The binder covers a mostly helical patch of DnaA, the protein that initiates bacterial chromosome replication. A tyrosine and a leucine sit on this surface beside a small serine and alanine, with an aspartate and several arginines around them. The binder, an 88-residue miniprotein, meets the patch with its second and fourth helices.

Target sequence: MNLKENKDKKPMEIILEEISKVTGVSKDLILSRSRKQDVADARMLFCYMARKEGYLQREIGDFVGLVHSRVSAAYYDVRLRKEKFRPLIGRLPGCGTGGV

Starting binder: MSETERLLEELKRKIEEYAKSGMSERRAKILLMMLVGYMVEQGVSKEEILDFLESLARKHGENRKIKSLIKFAREFMEEEAAEAAAAQ

Every structure and outcome here is a computed prediction, with no experiment behind it. Each step makes one or more swaps in the parent, the best design so far.

## Step 1: M33F, E79Q and E80D

Binder M33, on helix 2, packs against target Y76 and L80. On helix 4, E79 forms salt bridges with target R79 and K82, and E80 with R79. What do M33F, E79Q and E80D do to binding?

Predicted binding suffers badly, and no reliable pose emerges. A rigid ring, a lost charge and a shorter acid could each be responsible.

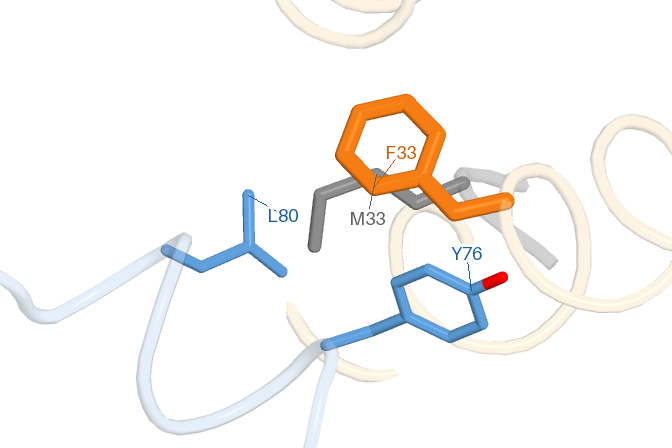
M33F beside target Y76 and L80, with the old side chain in gray, the new one in orange and target residues in blue. Dashes in these pictures mark polar contacts in a single prediction; the text goes by what most predictions agree on, which may be fewer bonds.

## Step 2: R26N and F76L

Binder R26, on helix 2, pairs with target D77 and rests against L80 and the like-charged R81. Binder F76, on helix 4, lies against target Y76. How does binding shift with R26N and F76L?

The prediction drops sharply, leaving the pose uncertain. Losing the positive charge, the aromatic ring or both may explain it.

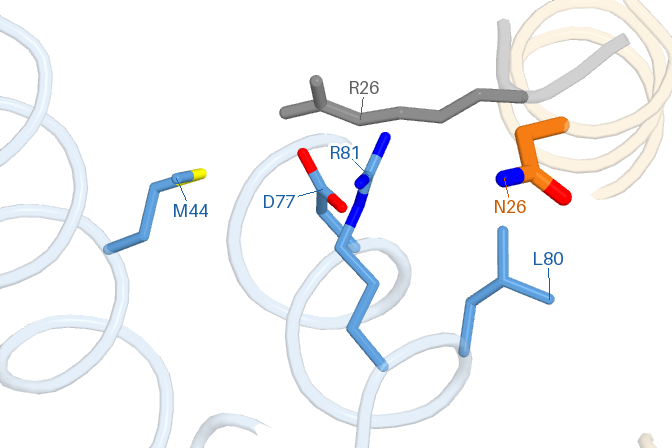
R26N with target M44, D77, L80 and R81.

## Step 3: M34Y

Binder M34, on helix 2, fits against target S72, A73 and Y76. Would M34Y make the complex more or less stable?

Much less stable, the model predicts, with no dependable placement. Methionine can bend to follow the target helix, where a stiff tyrosine probably cannot.

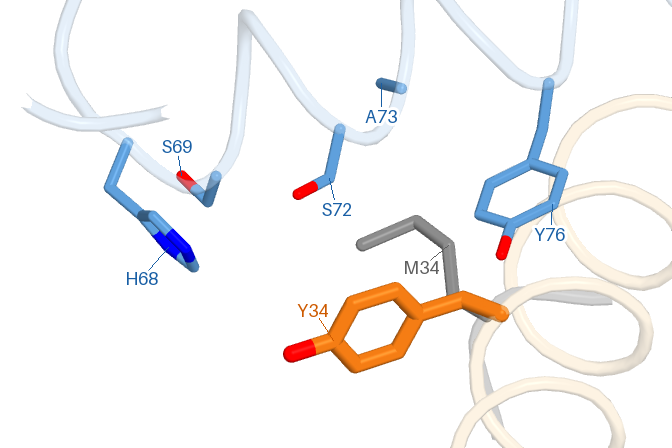
M34Y with target S69, S72, A73 and Y76.

## Step 4: F72I

Binder F72, on helix 4, touches target L80. Is F72I likely to strengthen binding?

No, it is predicted to weaken it. Isoleucine still reaches L80, but binder R26 loses its contact with that leucine. The broad ring may fill this corner better than a branched chain.

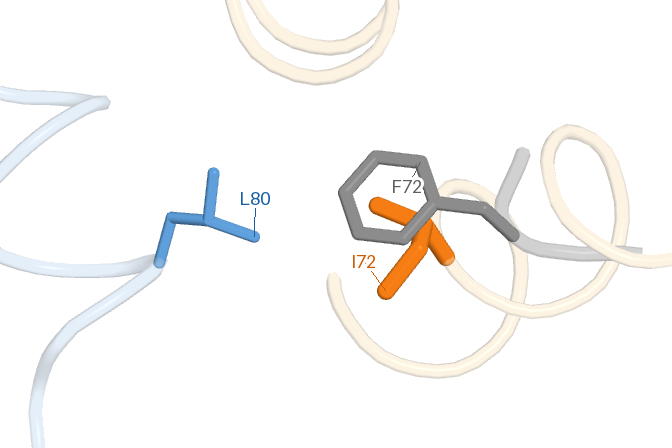
F72I next to target L80.

## Step 5: R26Q, E79Q and E83R

Binder R26 pairs with target D77, and E79 with target R79 and K82, while E83 on helix 4 only brushes R79. Are R26Q, E79Q and E83R likely to be harmful?

Yes, the predicted loss is large, and the pose is unresolved. The swaps remove charge partners and put an arginine near target R79, though their separate costs are unknown.

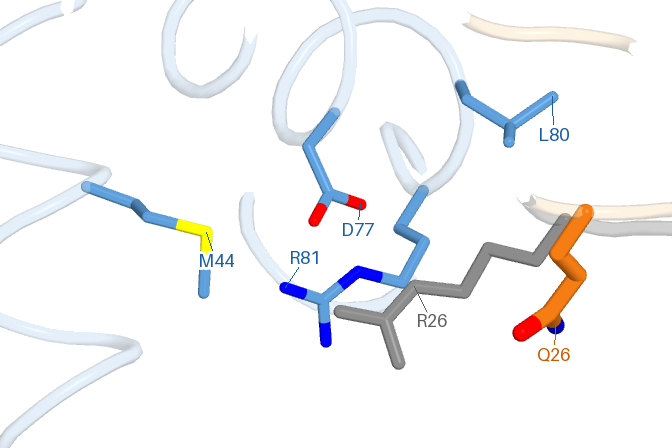
R26Q, laid onto the parent's pose, with target M44, D77, L80 and R81.

## Step 6: K29F and F72H

Binder K29, on helix 2, shares target L80 with F72. Which binds more strongly, the parent or a variant with K29F and F72H?

The parent, by a wide predicted margin. The variant has no trustworthy pose. Phenylalanine might crowd the leucine, or the more polar histidine might cover it poorly.

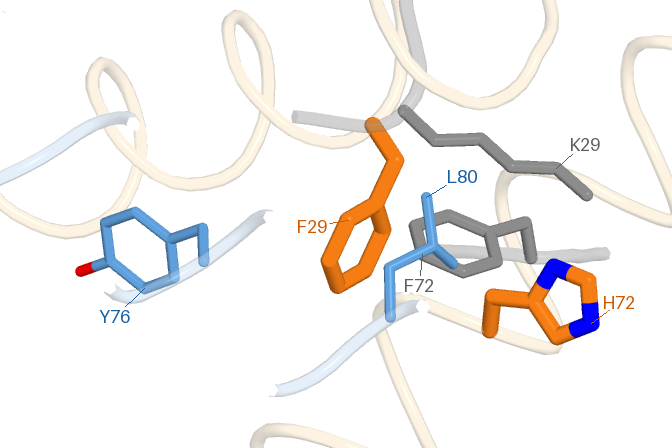
K29F and F72H with target Y76 and L80.

## Step 7: K29R

Binder K29 lies against target L80. What is the effect of K29R?

Predicted binding is essentially unaltered, so the parent stays. Arginine keeps the L80 contact, probably because it also offers a long hydrocarbon stem beneath a positive tip.

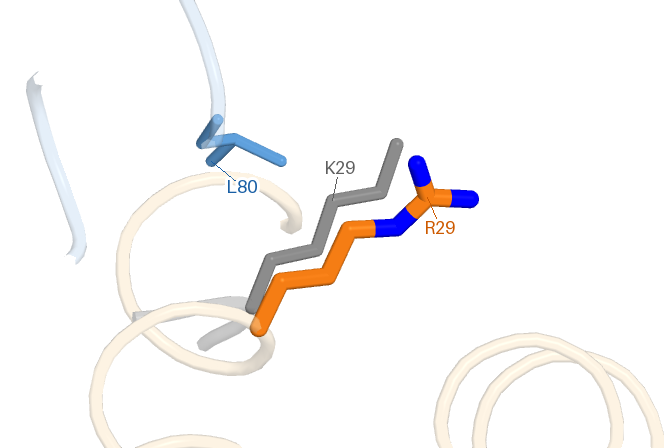
K29R next to target L80.

## Step 8: M33I and F76W

Binder M33 and F76 both meet target Y76, and M33 also reaches L80. Which way does binding move with M33I and F76W?

Steeply downward in the prediction, with no convincing pose. Both residues stay hydrophobic, so shape is the likely problem, whether isoleucine's early branch or tryptophan's bulk.

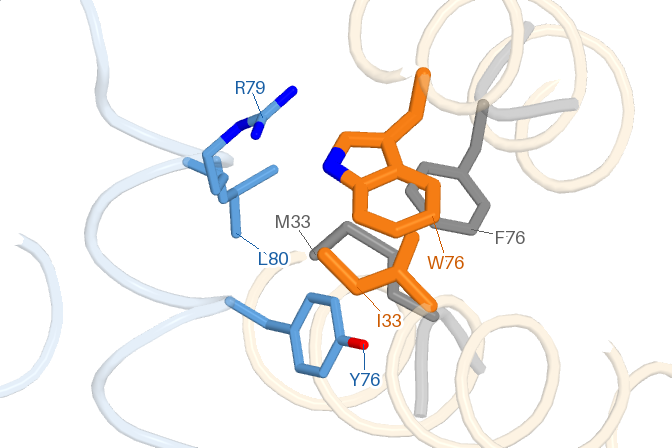
M33I and F76W with target Y76, R79 and L80.

## Step 9: R26A

Binder R26 bridges to target D77 and leans on L80 and R81. Is the complex more or less stable with R26A?

It is predicted to be less stable. Alanine loses the salt bridge and only grazes L80. Arginine's charge and reach apparently outweigh any repulsion from target R81, which also fits steps 2 and 5.

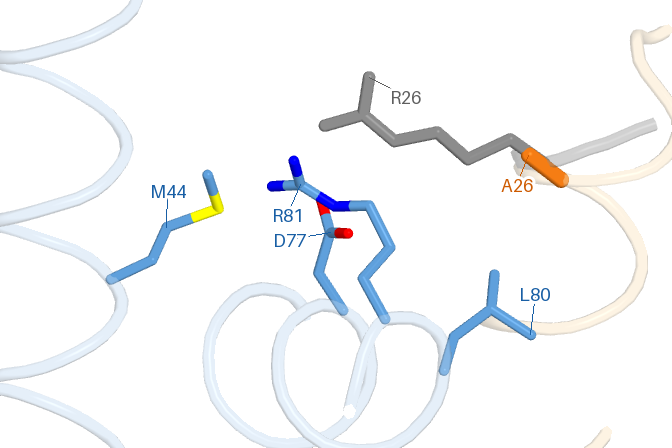
R26A with target M44, D77, L80 and R81.

## Step 10: K29A

Binder K29 rests on target L80. Should we expect K29A to strengthen binding?

No, predicted binding is much weaker. Alanine still touches L80, so the contacts alone don't explain the drop. Since arginine is tolerated here, length, positive charge or both probably matter.

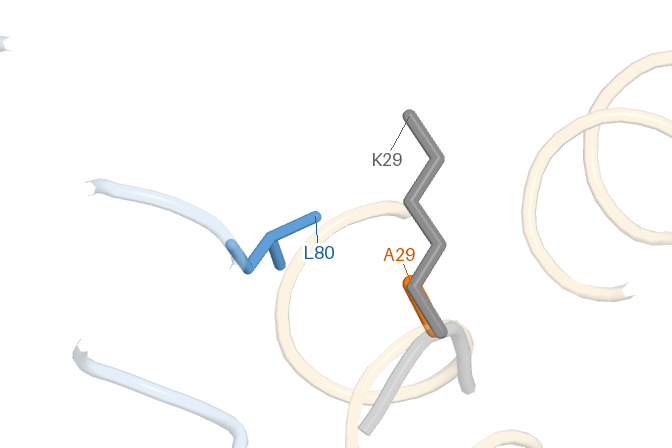
K29A next to target L80.

## Step 11: M34F and F76N

Binder M34 covers target S72, A73 and Y76, and binder F76 meets that same tyrosine. Are M34F and F76N likely to hurt?

Yes, severely in the model, which cannot place the binder with confidence. A ring at binder position 34 echoes step 3, but trading F76 for a small polar residue could be just as costly.

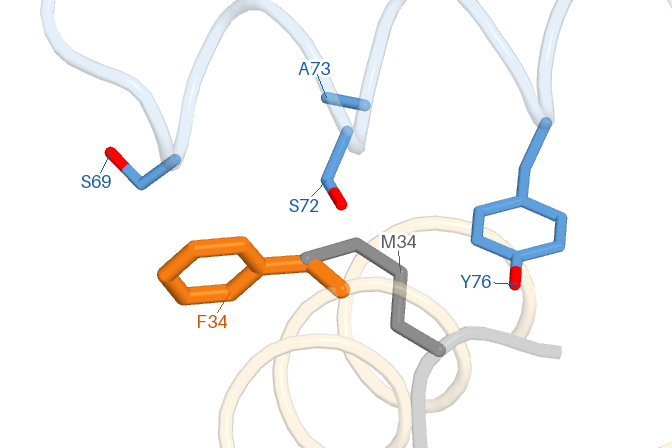
M34F with target S69, S72, A73 and Y76.

## Step 12: F72I, F76Y and E79S

Binder F72 touches target L80, F76 touches target Y76, and E79 pairs with target R79 and K82. How does a variant with F72I, F76Y and E79S rank against the parent?

The parent is predicted to bind far more strongly, and the variant's pose is uncertain. The drop exceeds that of F72I alone, suggesting a further cost from the added hydroxyl, the missing acid or both.

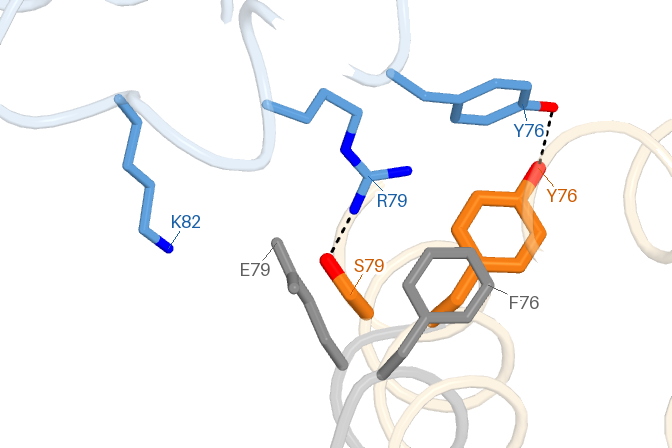
F76Y and E79S with target Y76, R79 and K82.

## Step 13: K65Y

Binder K65, on helix 4, has no lasting contact with the target. What does K65Y do?

Predicted binding suffers. Tyrosine makes no steady contact either, so the interface offers no explanation. An effect on the binder's own fold is possible.

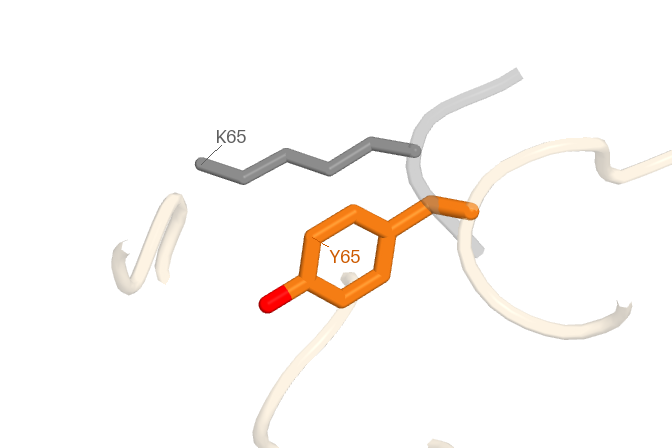
K65Y, with no target residue close enough to draw.

## Step 14: F72L, E80L and E83P

Along binder helix 4, F72 meets target L80, E80 pairs with target R79, and E83 skims that arginine. How does binding shift with F72L, E80L and E83P?

The predicted shift is far downward, without a reliable pose. The variant gives up a ring and two acids and adds a helix-disrupting proline, any of which could contribute.

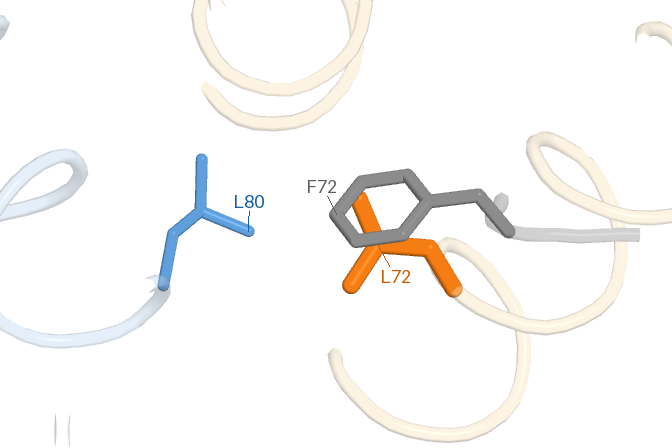
F72L next to target L80.

## Step 15: I30Y

Binder I30, on helix 2, sits against target A73 and D77. Would I30Y leave the complex more or less stable?

Far less stable in the prediction, and the binder has no clear position. Target A73 is small, so the helices can approach closely, probably leaving too little room for tyrosine.

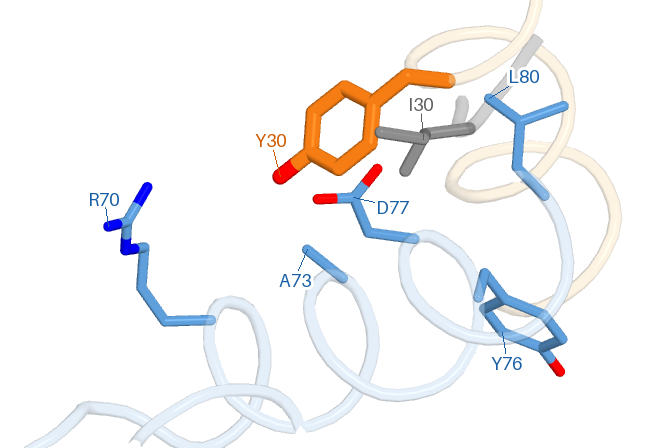
I30Y with target R70, A73, Y76, D77 and L80.

## Step 16: I30V, E47Q and E80M

Binder I30 contacts target A73 and D77, E47 on helix 3 has no steady target contact, and E80 pairs with target R79. Are I30V, E47Q and E80M likely to strengthen binding?

Yes, the prediction improves, and this variant becomes the parent. Binder V30 keeps both contacts and adds target Y76. Binder M80 barely reaches R79, and R26 slips off target L80. Valine may let the helices sit more snugly, but no swap can be credited separately.

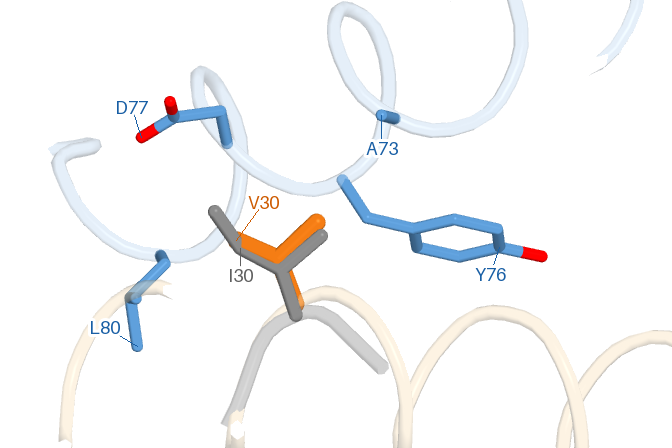
I30V with target A73, Y76, D77 and L80.

## Step 17: L32V

Binder L32 is on helix 2 but has no steady target contact. Is L32V likely to be harmful?

No, it is predicted to help, and it carries forward into the new parent. Valine makes no steady contact either, and binder E79 loses its bridge to target K82. The contacts don't explain the gain, which might come from packing within the binder.

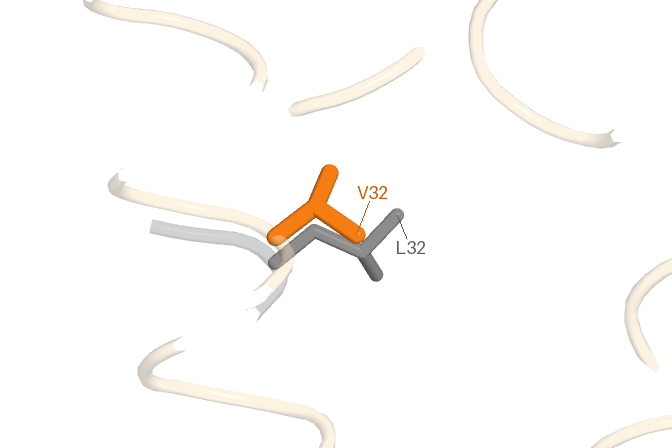
L32V, with no target residue near enough to show.

## Step 18: E62A

Binder E62 lies in a loop, with no regular target contact. Which binds more strongly, E62A or the parent?

Neither: the predictions look equivalent, and the parent stays. Alanine also stays clear of the target, so this side chain probably contributes little.

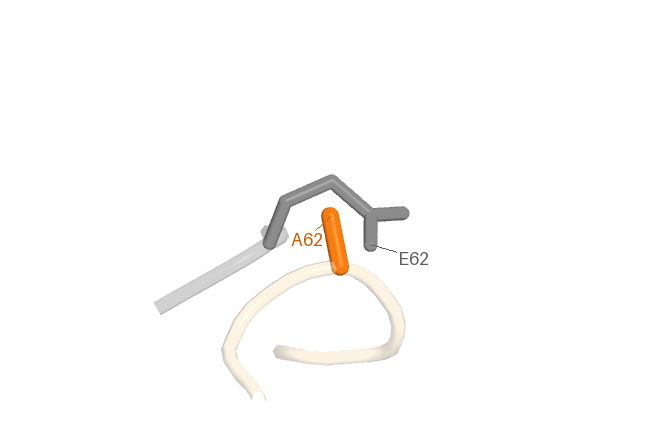
E62A, with no target residue in range.

## Step 19: M77A and M80E

Neither M77 nor M80, both on binder helix 4, holds a steady target contact in the parent. What is the effect of M77A and M80E?

Predicted binding improves, and both swaps are kept. The restored binder E80 pairs with target R79, and binder F76 now packs against that arginine too. Binder E79 loses its bridge to R79, V30 loses target Y76, and A77 makes no steady contact. The recovered charge pair is a plausible reason, although M77A may contribute.

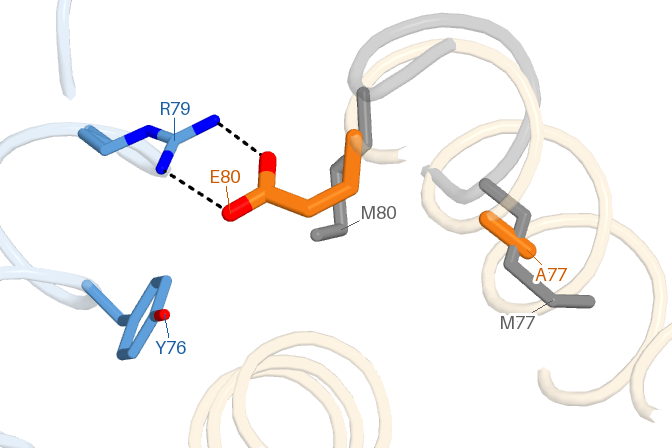
M80E and M77A with target Y76 and R79.

## What this target wants

The best design comes from step 19 and differs from the start by I30V, L32V, E47Q and M77A. It is predicted to bind far better, with a confidently modelled interface.

Final binder: MSETERLLEELKRKIEEYAKSGMSERRAKVLVMMLVGYMVEQGVSKQEILDFLESLARKHGENRKIKSLIKFAREFAEEEAAEAAAAQ

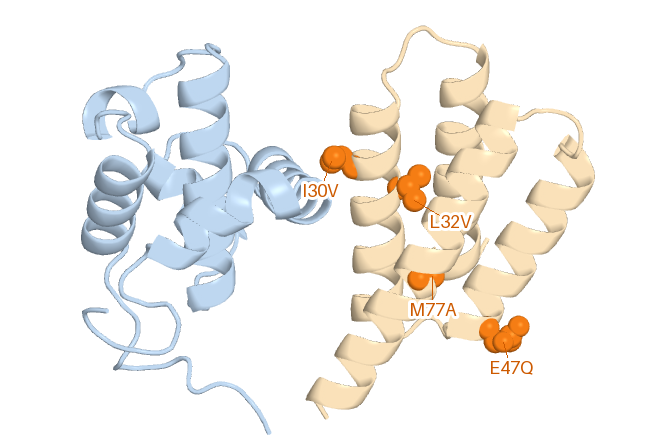
The final complex, with the target in pale blue, the binder in pale orange and side chains that differ from the start as orange spheres.

The predictions favor a closely fitted hydrophobic center over target S72, A73, Y76 and L80. On binder helix 2, that means a small branched residue at 30, flexible methionines at 33 and 34, and a long, positive lysine or arginine at 29. On helix 4, phenylalanines at 72 and 76 cover target L80 and Y76. The case for M33 and F76 is less direct, since they only change alongside other swaps.

Around that center, the predictions favor complementary charges. Binder R26 pairs with target D77, and binder E80 and E83 with target R79. The final model also pairs binder E41 with target R51, a contact that no step tests.

The changes to avoid, by these predictions, are tyrosine at binder positions 30 or 34, alanine at 26 or 29, and isoleucine at 72. Positions without target contacts deserve attention too, since L32V helps predicted binding and K65Y hurts it.